Q: The target is AndAb, the ferredoxin subunit of anthranilate 1,2-dioxygenase from Aquincola.

Target sequence: MKEPTMSQWQDVGDTAAFQEDEPRAVTVAGEPVAVVRQGDEFFAVHDICTHEVARLSEGFVEDGCIECPLHQGLFDLRTGQARKAPCVTPVRVYKTRVQGGRLEVQAP

Starting minibinder: SRARLERIIPRLKRYYREYRPYMSGEAAEALLEYIRAAERGESAGRLERLVERFERFMDPNKPIDIYILNAARHGAKAQERLSQ

A model of the two together, with the target as the first chain:
């Protein structure tokens, strides 16, 4: 029997360690993920820009989007949708939750 | 904006520390001057001129130089917002 596939929530740290609008790289199920805090919400997107190999966690957050540090393309943090050229392909979005002051990210 | 600038400075210091041996002397010097100017709270115009100097001497084929340029531009913008 193959190991059952389950939605797994991975603890990625104390919510206090995540500062407003500052992307932080974490590893979720072996994949690099950029986490962004906005108030009491936490957004998680795949850390690799879909246009070129660049880490979104090294970019900046503007108006609910994360900016690719190489080409200044924008991705919507809530939906992963590309919002500004040259980026056109969405980035993967991960679900998040807070449990007892800990941020958790759902593995795919 | 102040929080963003305070975060940008350590990020630029990390880039300088880790990648100085791989930068041209002129680009590294511009980055170091930028960091010092930003720490002193010098004007957005001063920071922008240092960004332009870094861009002149950086290697556009090196991702780290582009990361530095992008972060420095955000820093100059953050400083501009603080003085408004």
């Amino acid at each position: 029997m193959k190991e059952p596939t389950m939605s797994q929530w991975q603890d990625v740290g104390d919510t206090a360690a995540f500062q407003e609008d500052e992307p932080r790289a974490v590893t979720v199920a072996g994949e690099p993920v950029a986490v962004v805090r906005q108030g009491d919400e936490f957004f998680a997107v795949h850390d690799i820009c879909t246009h070129e190999v660049a880490r979104l966690s090294e970019g900046f957050v503007e108006d609910g989007c994360i900016e690719c540090p190489l080409h200044q393309g924008l991705f919507d943090l809530r939906t992963g949708q590309a919002r500004k050229a040259p980026c056109v392909t969405p980035v993967r979005v991960y679900k998040t939750r807070v449990q007892g002051g800990r941020l958790e990210v759902q593995a795919p | 904006s102040r929080a963003r600038l305070e975060r940008i400075i350590p990020r630029l210091k990390r880039y300088y520390r880790e990648y100085r041996p791989y930068m041209s002397g002129e680009a590294a010097e511009a980055l170091l001057e930028y960091i010092r100017a930003a720490e002193r709270g010098e004007s957005a115009g001063r920071l922008e001129r240092l960004v332009e100097r870094f861009e002149r001497f950086m290697d556009p084929n090196k991702p780290i130089d582009i990361y530095i340029l992008n972060a420095a531009r955000h820093g100059a913008k953050a400083q501009e917002r603080l003085s408004q």

A: All structures and binding effects here are computed, reflecting a model's judgment of the interface rather than any measurement.

Q: The first round changes the binder's arginine 14 to glutamate and asparagine 70 to aspartate. What happens?

A: The pair is predicted to impair binding. Arg14, on helix 1, forms a salt bridge with the target's Glu58, and Asn70, on helix 4, hydrogen-bonds to its Glu67. The variant has no reliable pose, but putting acids opposite acids plausibly causes repulsion.

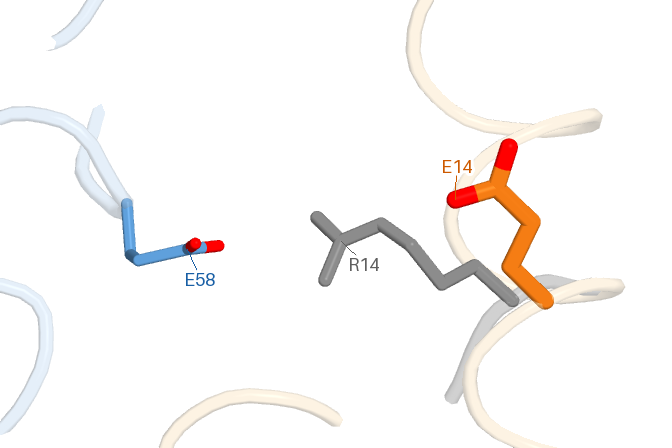
Arginine 14 to glutamate, overlaid on the earlier pose near Glu58, with the old side chain gray, the new one orange and target residues blue. These views use one predicted model apiece and draw its polar contacts as dashes; some don't hold up in repeat predictions, and the text doesn't count them.

Q: What about proline 63 to tyrosine with asparagine 70 to glutamine?

A: That ranks far lower, with no dependable placement. In the baseline, Pro63 on helix 4 only grazes the target's Leu70. Tyrosine may be too bulky there, or glutamine too long to reproduce Asn70's hydrogen bond.

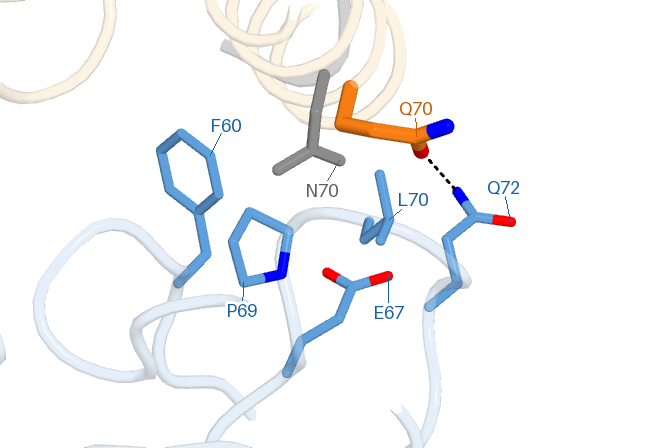
Asparagine 70 to glutamine, with the target's Phe60, Glu67, Pro69 and Gln72.

Q: And proline 63 to isoleucine with glutamate 80 to alanine?

A: This is predicted to improve binding greatly and becomes the baseline. Ile63 lightly touches the target's Val53 and Ala54 as well as Leu70, a greasy patch suited to its hydrocarbon side chain. The binder's Asn70 trades its bond to Glu67 for one to Gln72 and settles against Pro69. Position 80 has no stable contact either way, though removing an acid may help against this acidic site. Neither mutation can be credited alone.

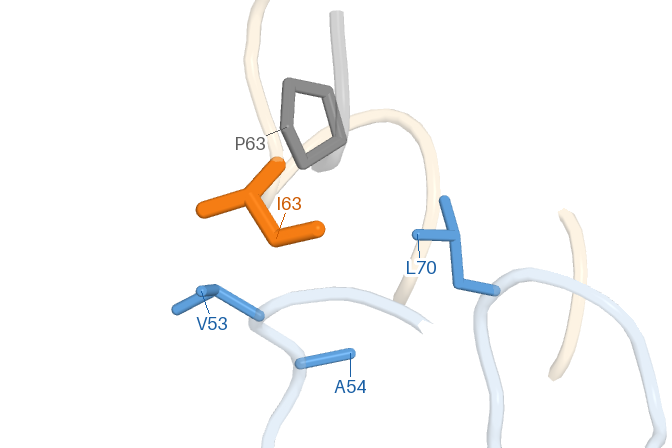
Proline 63 to isoleucine, with the target's Val53, Ala54 and Leu70.

Q: How do arginine 4 to histidine and arginine 11 to leucine fare?

A: They rank much lower, and the pose becomes uncertain. On helix 1, Arg4 pairs with the target's Glu62, bonds to the Val61 backbone and rests on Phe60. Arg11 pairs with Glu22, bonds to the backbone of Glu58 and Gly59, and also lies against Phe60. Neither replacement offers arginine's reach or dependable positive charge.

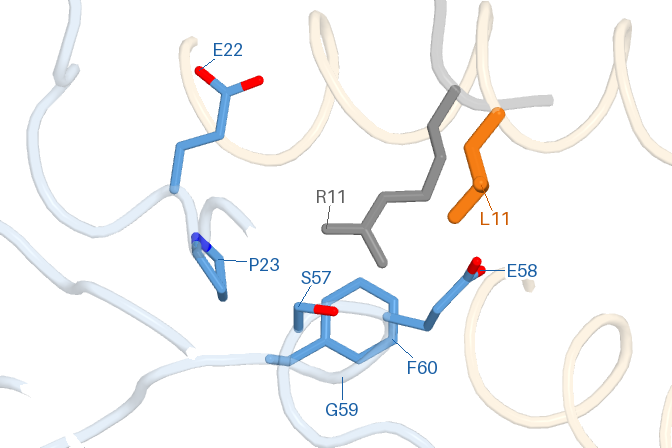
Arginine 11 to leucine, with the target's Glu22, Glu58, Gly59 and Phe60.

Q: Next is tyrosine 67 to lysine with asparagine 70 to aspartate.

A: These are predicted to impair binding severely, leaving no trustworthy pose. Tyr67, on helix 4, hydrogen-bonds to the target's Arg55 backbone and lies against Glu58 and Pro69. Lysine lacks that broad ring, while aspartate lacks Asn70's hydrogen-bond donor and brings negative charge near the target's Glu67.

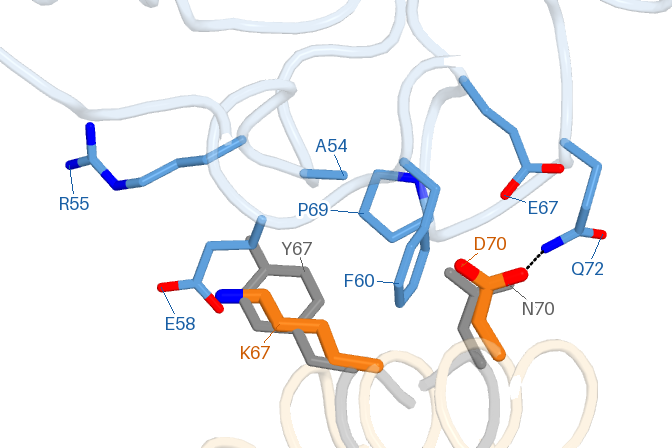
Tyrosine 67 to lysine and asparagine 70 to aspartate, with the target's Arg55, Glu58, Pro69 and Gln72.

Q: What about tyrosine 15 to lysine with asparagine 61 to aspartate?

A: The design ranks higher, and both mutations carry forward. On helix 1, Tyr15's hydrogen bond and packing with the target's Glu58 give way to a salt bridge from Lys15, while the binder's Arg14 loses its own bridge to that residue. Lysine may be the better-placed partner for this acid. Loop position 61 makes no lasting contact, although an indirect contribution remains possible.

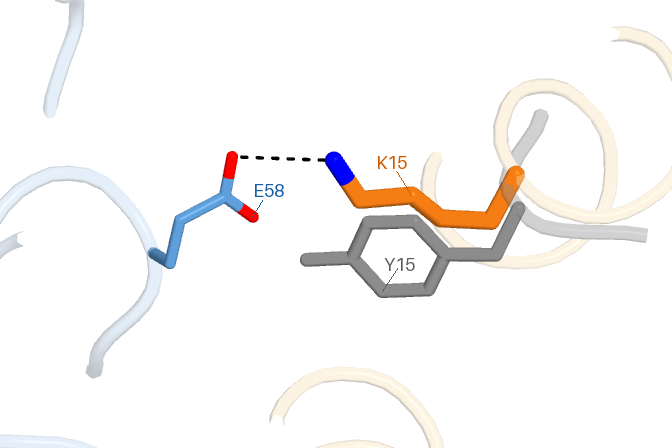
Tyrosine 15 to lysine, with the target's Glu58.

Q: And arginine 4 to threonine with tyrosine 67 to histidine?

A: That ranks far below the baseline and cannot be placed with confidence. Threonine is uncharged and probably too short to replace Arg4's links to the target's Val61 and Glu62. Histidine keeps a ring but may fall short of the Arg55 backbone that Tyr67 reaches.

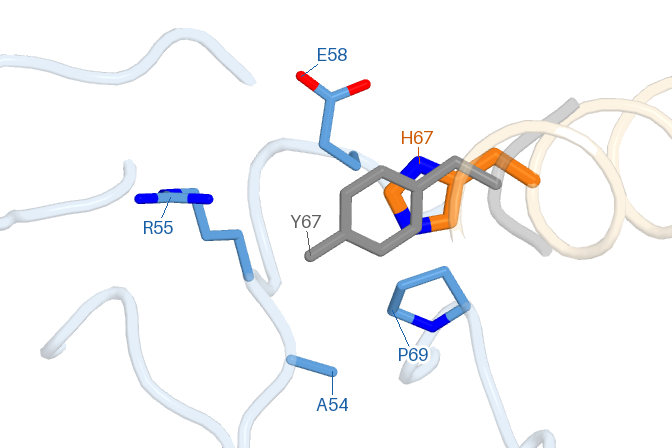
Tyrosine 67 to histidine, with the target's Ala54, Arg55, Glu58 and Pro69.

Q: How about arginine 11 to lysine with alanine 72 to leucine?

A: The combination is predicted to impair binding. Lys11 merely brushes the target from Ser57 to Phe60, losing Arg11's backbone hydrogen bonds and its bridge to Glu22. This suggests charge alone is insufficient: arginine's flat, forked tip can donate hydrogen bonds in several directions. Position 72, on helix 4, has no stable contact before or after, but could affect the fold.

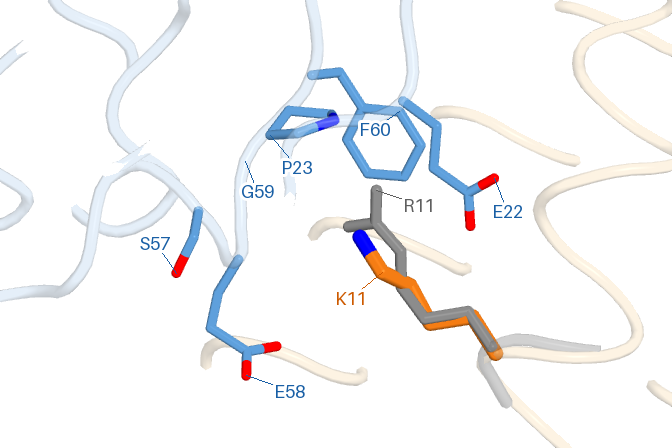
Arginine 11 to lysine, with the target's Glu22 and Ser57 to Phe60.

Q: What follows from arginine 7 to serine and isoleucine 8 to threonine?

A: A much lower ranking. On helix 1, Ser7 swaps Arg7's bond to the target's Glu20 backbone for one to Glu22, and smaller, polar Thr8 loses Ile8's packing on Phe60. The binder's Arg4 also leaves Phe60, while Asn70 exchanges its Gln72 bond and Pro69 packing for a bond to the Pro69 backbone. Uncovering Phe60's hydrophobic ring is one likely cost.

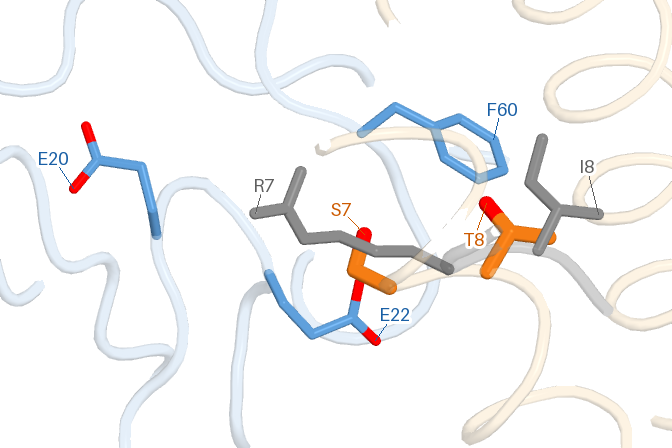
Arginine 7 to serine and isoleucine 8 to threonine, with the target's Glu20, Glu22 and Phe60.

Q: Next come proline 10 to alanine and tyrosine 34 to phenylalanine.

A: They are predicted to improve binding and join the baseline. The contacts don't explain why: neither position steadily touches the target, and Arg4 even stops packing on the target's Phe60. Alanine may steady helix 1, since proline lacks the backbone hydrogen a helix uses, and Phe34 in helix 2 may suit the binder's own packing.

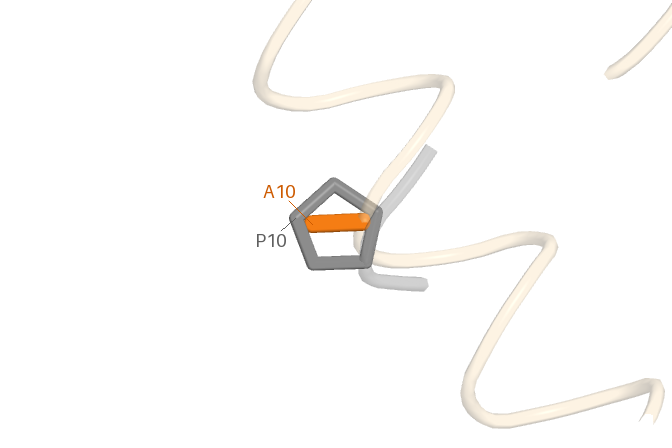
Proline 10 to alanine, with no target residue close enough to draw.

Q: What about isoleucine 8 to lysine with asparagine 70 to glutamate?

A: This ranks far lower. Lys8 gives up the target's Phe60 and only skims Glu62. Glu70 lies against Phe60 instead of engaging Pro69 and Gln72. The binder's Arg11 loses its Glu22 bridge and Phe60 packing, though it gains a bond to the Ser57 backbone and Arg14 now pairs with Glu22. Charged side chains seem poor company for Phe60 at these two positions.

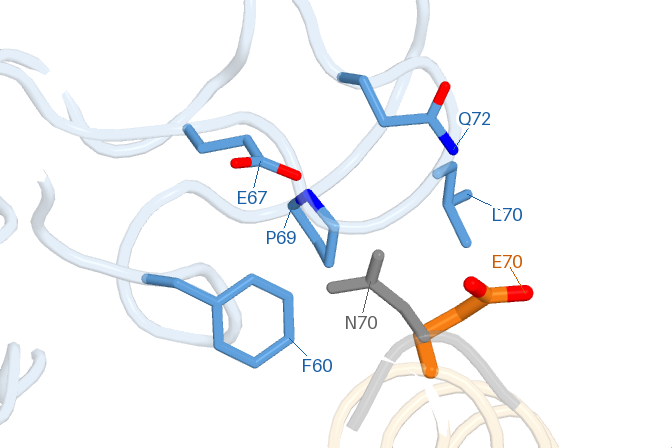
Asparagine 70 to glutamate, with the target's Phe60, Glu67, Pro69 and Gln72.

Q: And arginine 4 to valine with asparagine 70 to methionine?

A: The pair is predicted to impair binding sharply. The binder adopts a different pose, where neither new residue keeps a stable contact. Nonpolar side chains cannot replace Arg4's bonds to the target's Val61 and Glu62 or Asn70's to Gln72, which may help fix the orientation.

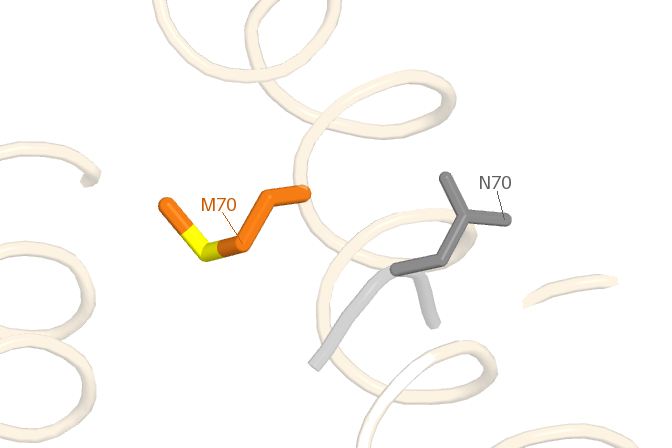
Asparagine 70 to methionine, with the old binder overlaid on the new pose and no target residue near enough to draw.

Q: How do asparagine 70 to leucine and alanine 71 to lysine do?

A: They rank much lower and yield no reliable pose. Leucine resembles asparagine in size but its side chain cannot hydrogen-bond to the target's Gln72. Ala71, on helix 4, sits against Phe60, where a long, charged lysine probably has little room.

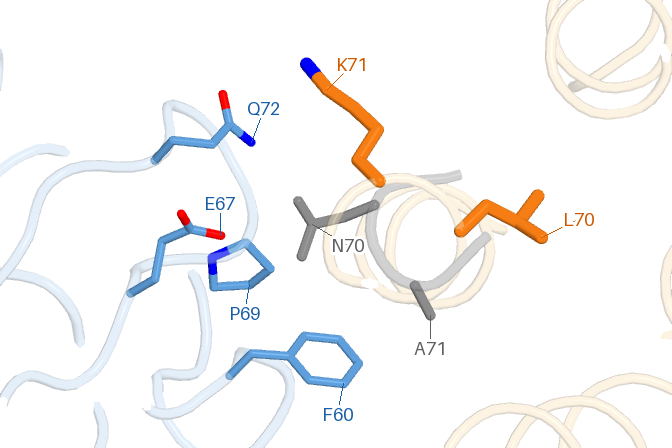
Asparagine 70 to leucine and alanine 71 to lysine, overlaid on the earlier pose beside the target's Phe60, Glu67, Pro69 and Gln72.

Q: What about arginine 7 to valine with tyrosine 67 to aspartate?

A: The result ranks far lower, and the pose shifts. Val7 meets the target's Phe60, whereas Arg7 only skirts Gln19 to Glu22. Asp67 gains a salt bridge with Arg55 but loses the Pro69 packing and sits close to the like-charged Glu58. The binder's Arg4 picks up Phe60 and Glu67 but loses Val61, Arg11 loses its Glu22 bridge, and Ile66 leaves Leu70. The new contacts apparently don't repay the disruption.

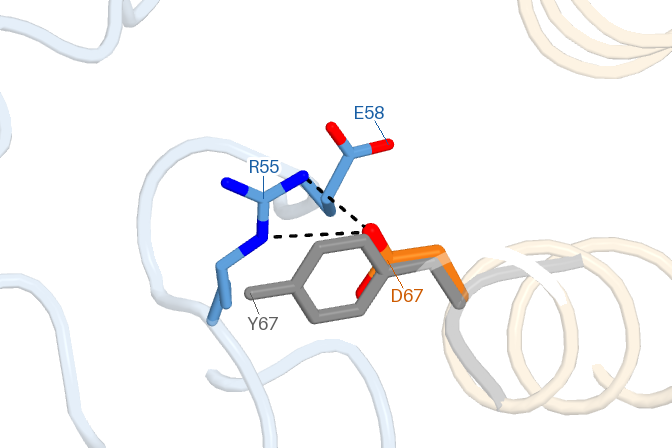
Tyrosine 67 to aspartate near the target's Arg55 and Glu58, with the old binder overlaid on the new pose.

Q: And isoleucine 63 to phenylalanine with alanine 71 to leucine?

A: These are predicted to impair binding heavily, with no dependable placement. Ile63 lightly contacts the target's Val53 and Leu70, and Ala71 already meets Phe60. Both replacements stay hydrophobic but add bulk, so crowding is a reasonable guess.

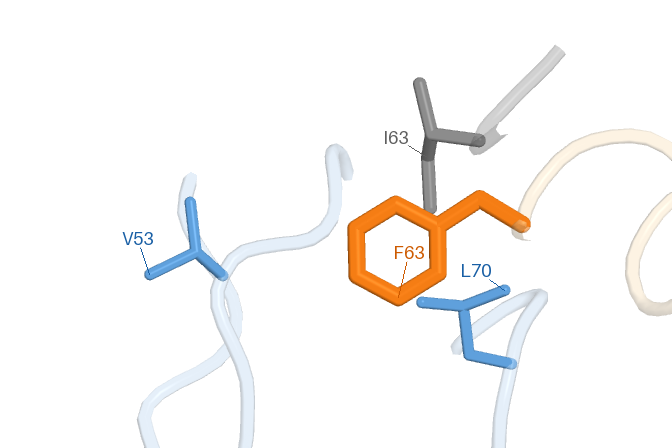
Isoleucine 63 to phenylalanine, with the target's Val53 and Leu70.

Q: Next is arginine 7 to alanine with histidine 74 to asparagine.

A: That ranks far below the baseline. On helix 4, Asn74 still touches the target's Phe60 but lacks His74's hydrogen bond to Glu67, and Asn70 loses its bond to Gln72. Ala7 packs against Glu22 and the binder's Arg81 gains a bridge to Glu62, seemingly too little compensation. Histidine may fit because its ring can both pack and hydrogen-bond.

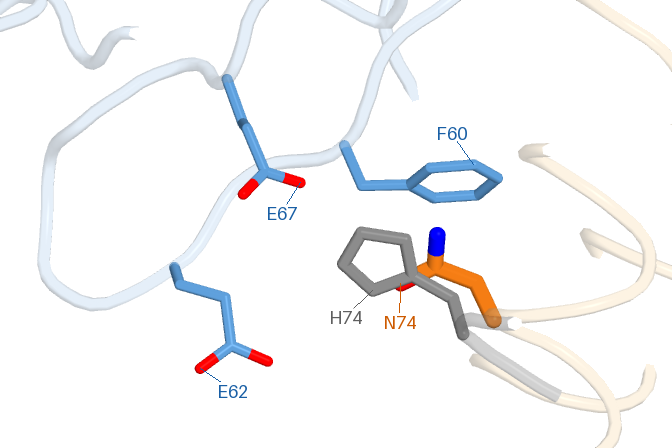
Histidine 74 to asparagine, with the target's Phe60, Glu62 and Glu67.

Q: How about arginine 7 to tyrosine with asparagine 70 to methionine?

A: Again the ranking is much lower, and no pose is trustworthy. Tyrosine removes a positive charge beside the target's acidic Glu20 to Glu22 stretch, and methionine cannot supply Asn70's bond to Gln72. Either loss could be responsible.

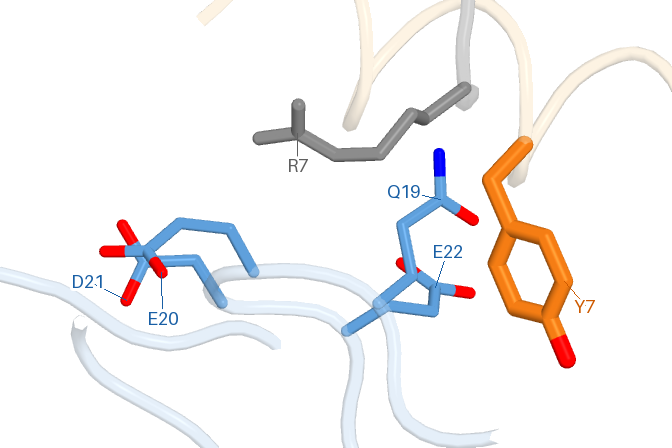
Arginine 7 to tyrosine, overlaid on the earlier pose beside the target's Gln19 to Glu22.

Q: And isoleucine 8 to leucine with arginine 14 to tyrosine?

A: This is predicted to impair binding greatly. Leu8 still packs on the target's Phe60, and Tyr14 loses only a glancing touch with Glu22. Elsewhere, the binder's Tyr67 loses its Arg55 bond and Asn70 moves from Pro69 to Phe60, although Arg7 gains a bond to the Glu20 backbone and Ile63 packs on Leu70. Altered shape or lost charge may matter, but the contacts don't fully explain so large a drop.

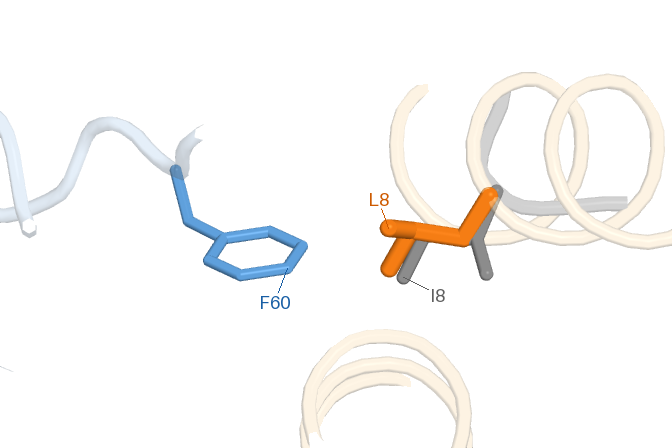
Isoleucine 8 to leucine, with the target's Phe60.

Q: Which design is best overall?

A: The one combining proline 63 to isoleucine, glutamate 80 to alanine, tyrosine 15 to lysine, asparagine 61 to aspartate, proline 10 to alanine and tyrosine 34 to phenylalanine. It ranks far higher than the start, with a confidently predicted interface.

Final sequence: SRARLERIIARLKRKYREYRPYMSGEAAEALLEFIRAAERGESAGRLERLVERFERFMDPDKIIDIYILNAARHGAKAQARLSQ

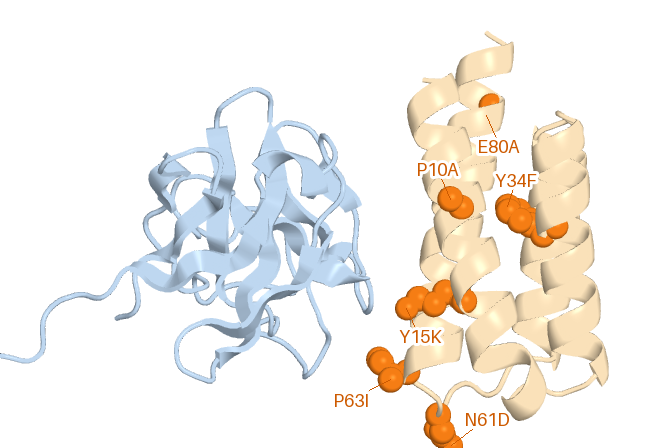
The final complex, with the target pale blue, the binder pale orange and side chains that differ from the start as orange spheres.

Q: What does this target want from a binder?

A: The predictions favor close packing around the target's Phe60, ringed by positive charges and hydrogen bonds. On binder helix 1, that means isoleucine at 8 for Phe60, arginine at 4 for Glu62 and the Val61 backbone, arginine at 11 for Glu22 and the Glu58 and Gly59 backbone, and lysine at 15 for Glu58.

On helix 4, they favor isoleucines at 63 and 66 near the target's Leu70, tyrosine at 67 for the Arg55 backbone and Pro69, asparagine at 70 for Pro69 and Gln72, a small alanine at 71 against Phe60, and histidine at 74 for Phe60 and Glu67.

Since mutations come in pairs, individual effects remain inferences. Still, the predictions argue against acids facing the target's glutamates, large aromatics at binder position 63, extra bulk at 71, removing helix 1's arginines at 4, 7, 11 or 14, and even conservative swaps at 8 and 70.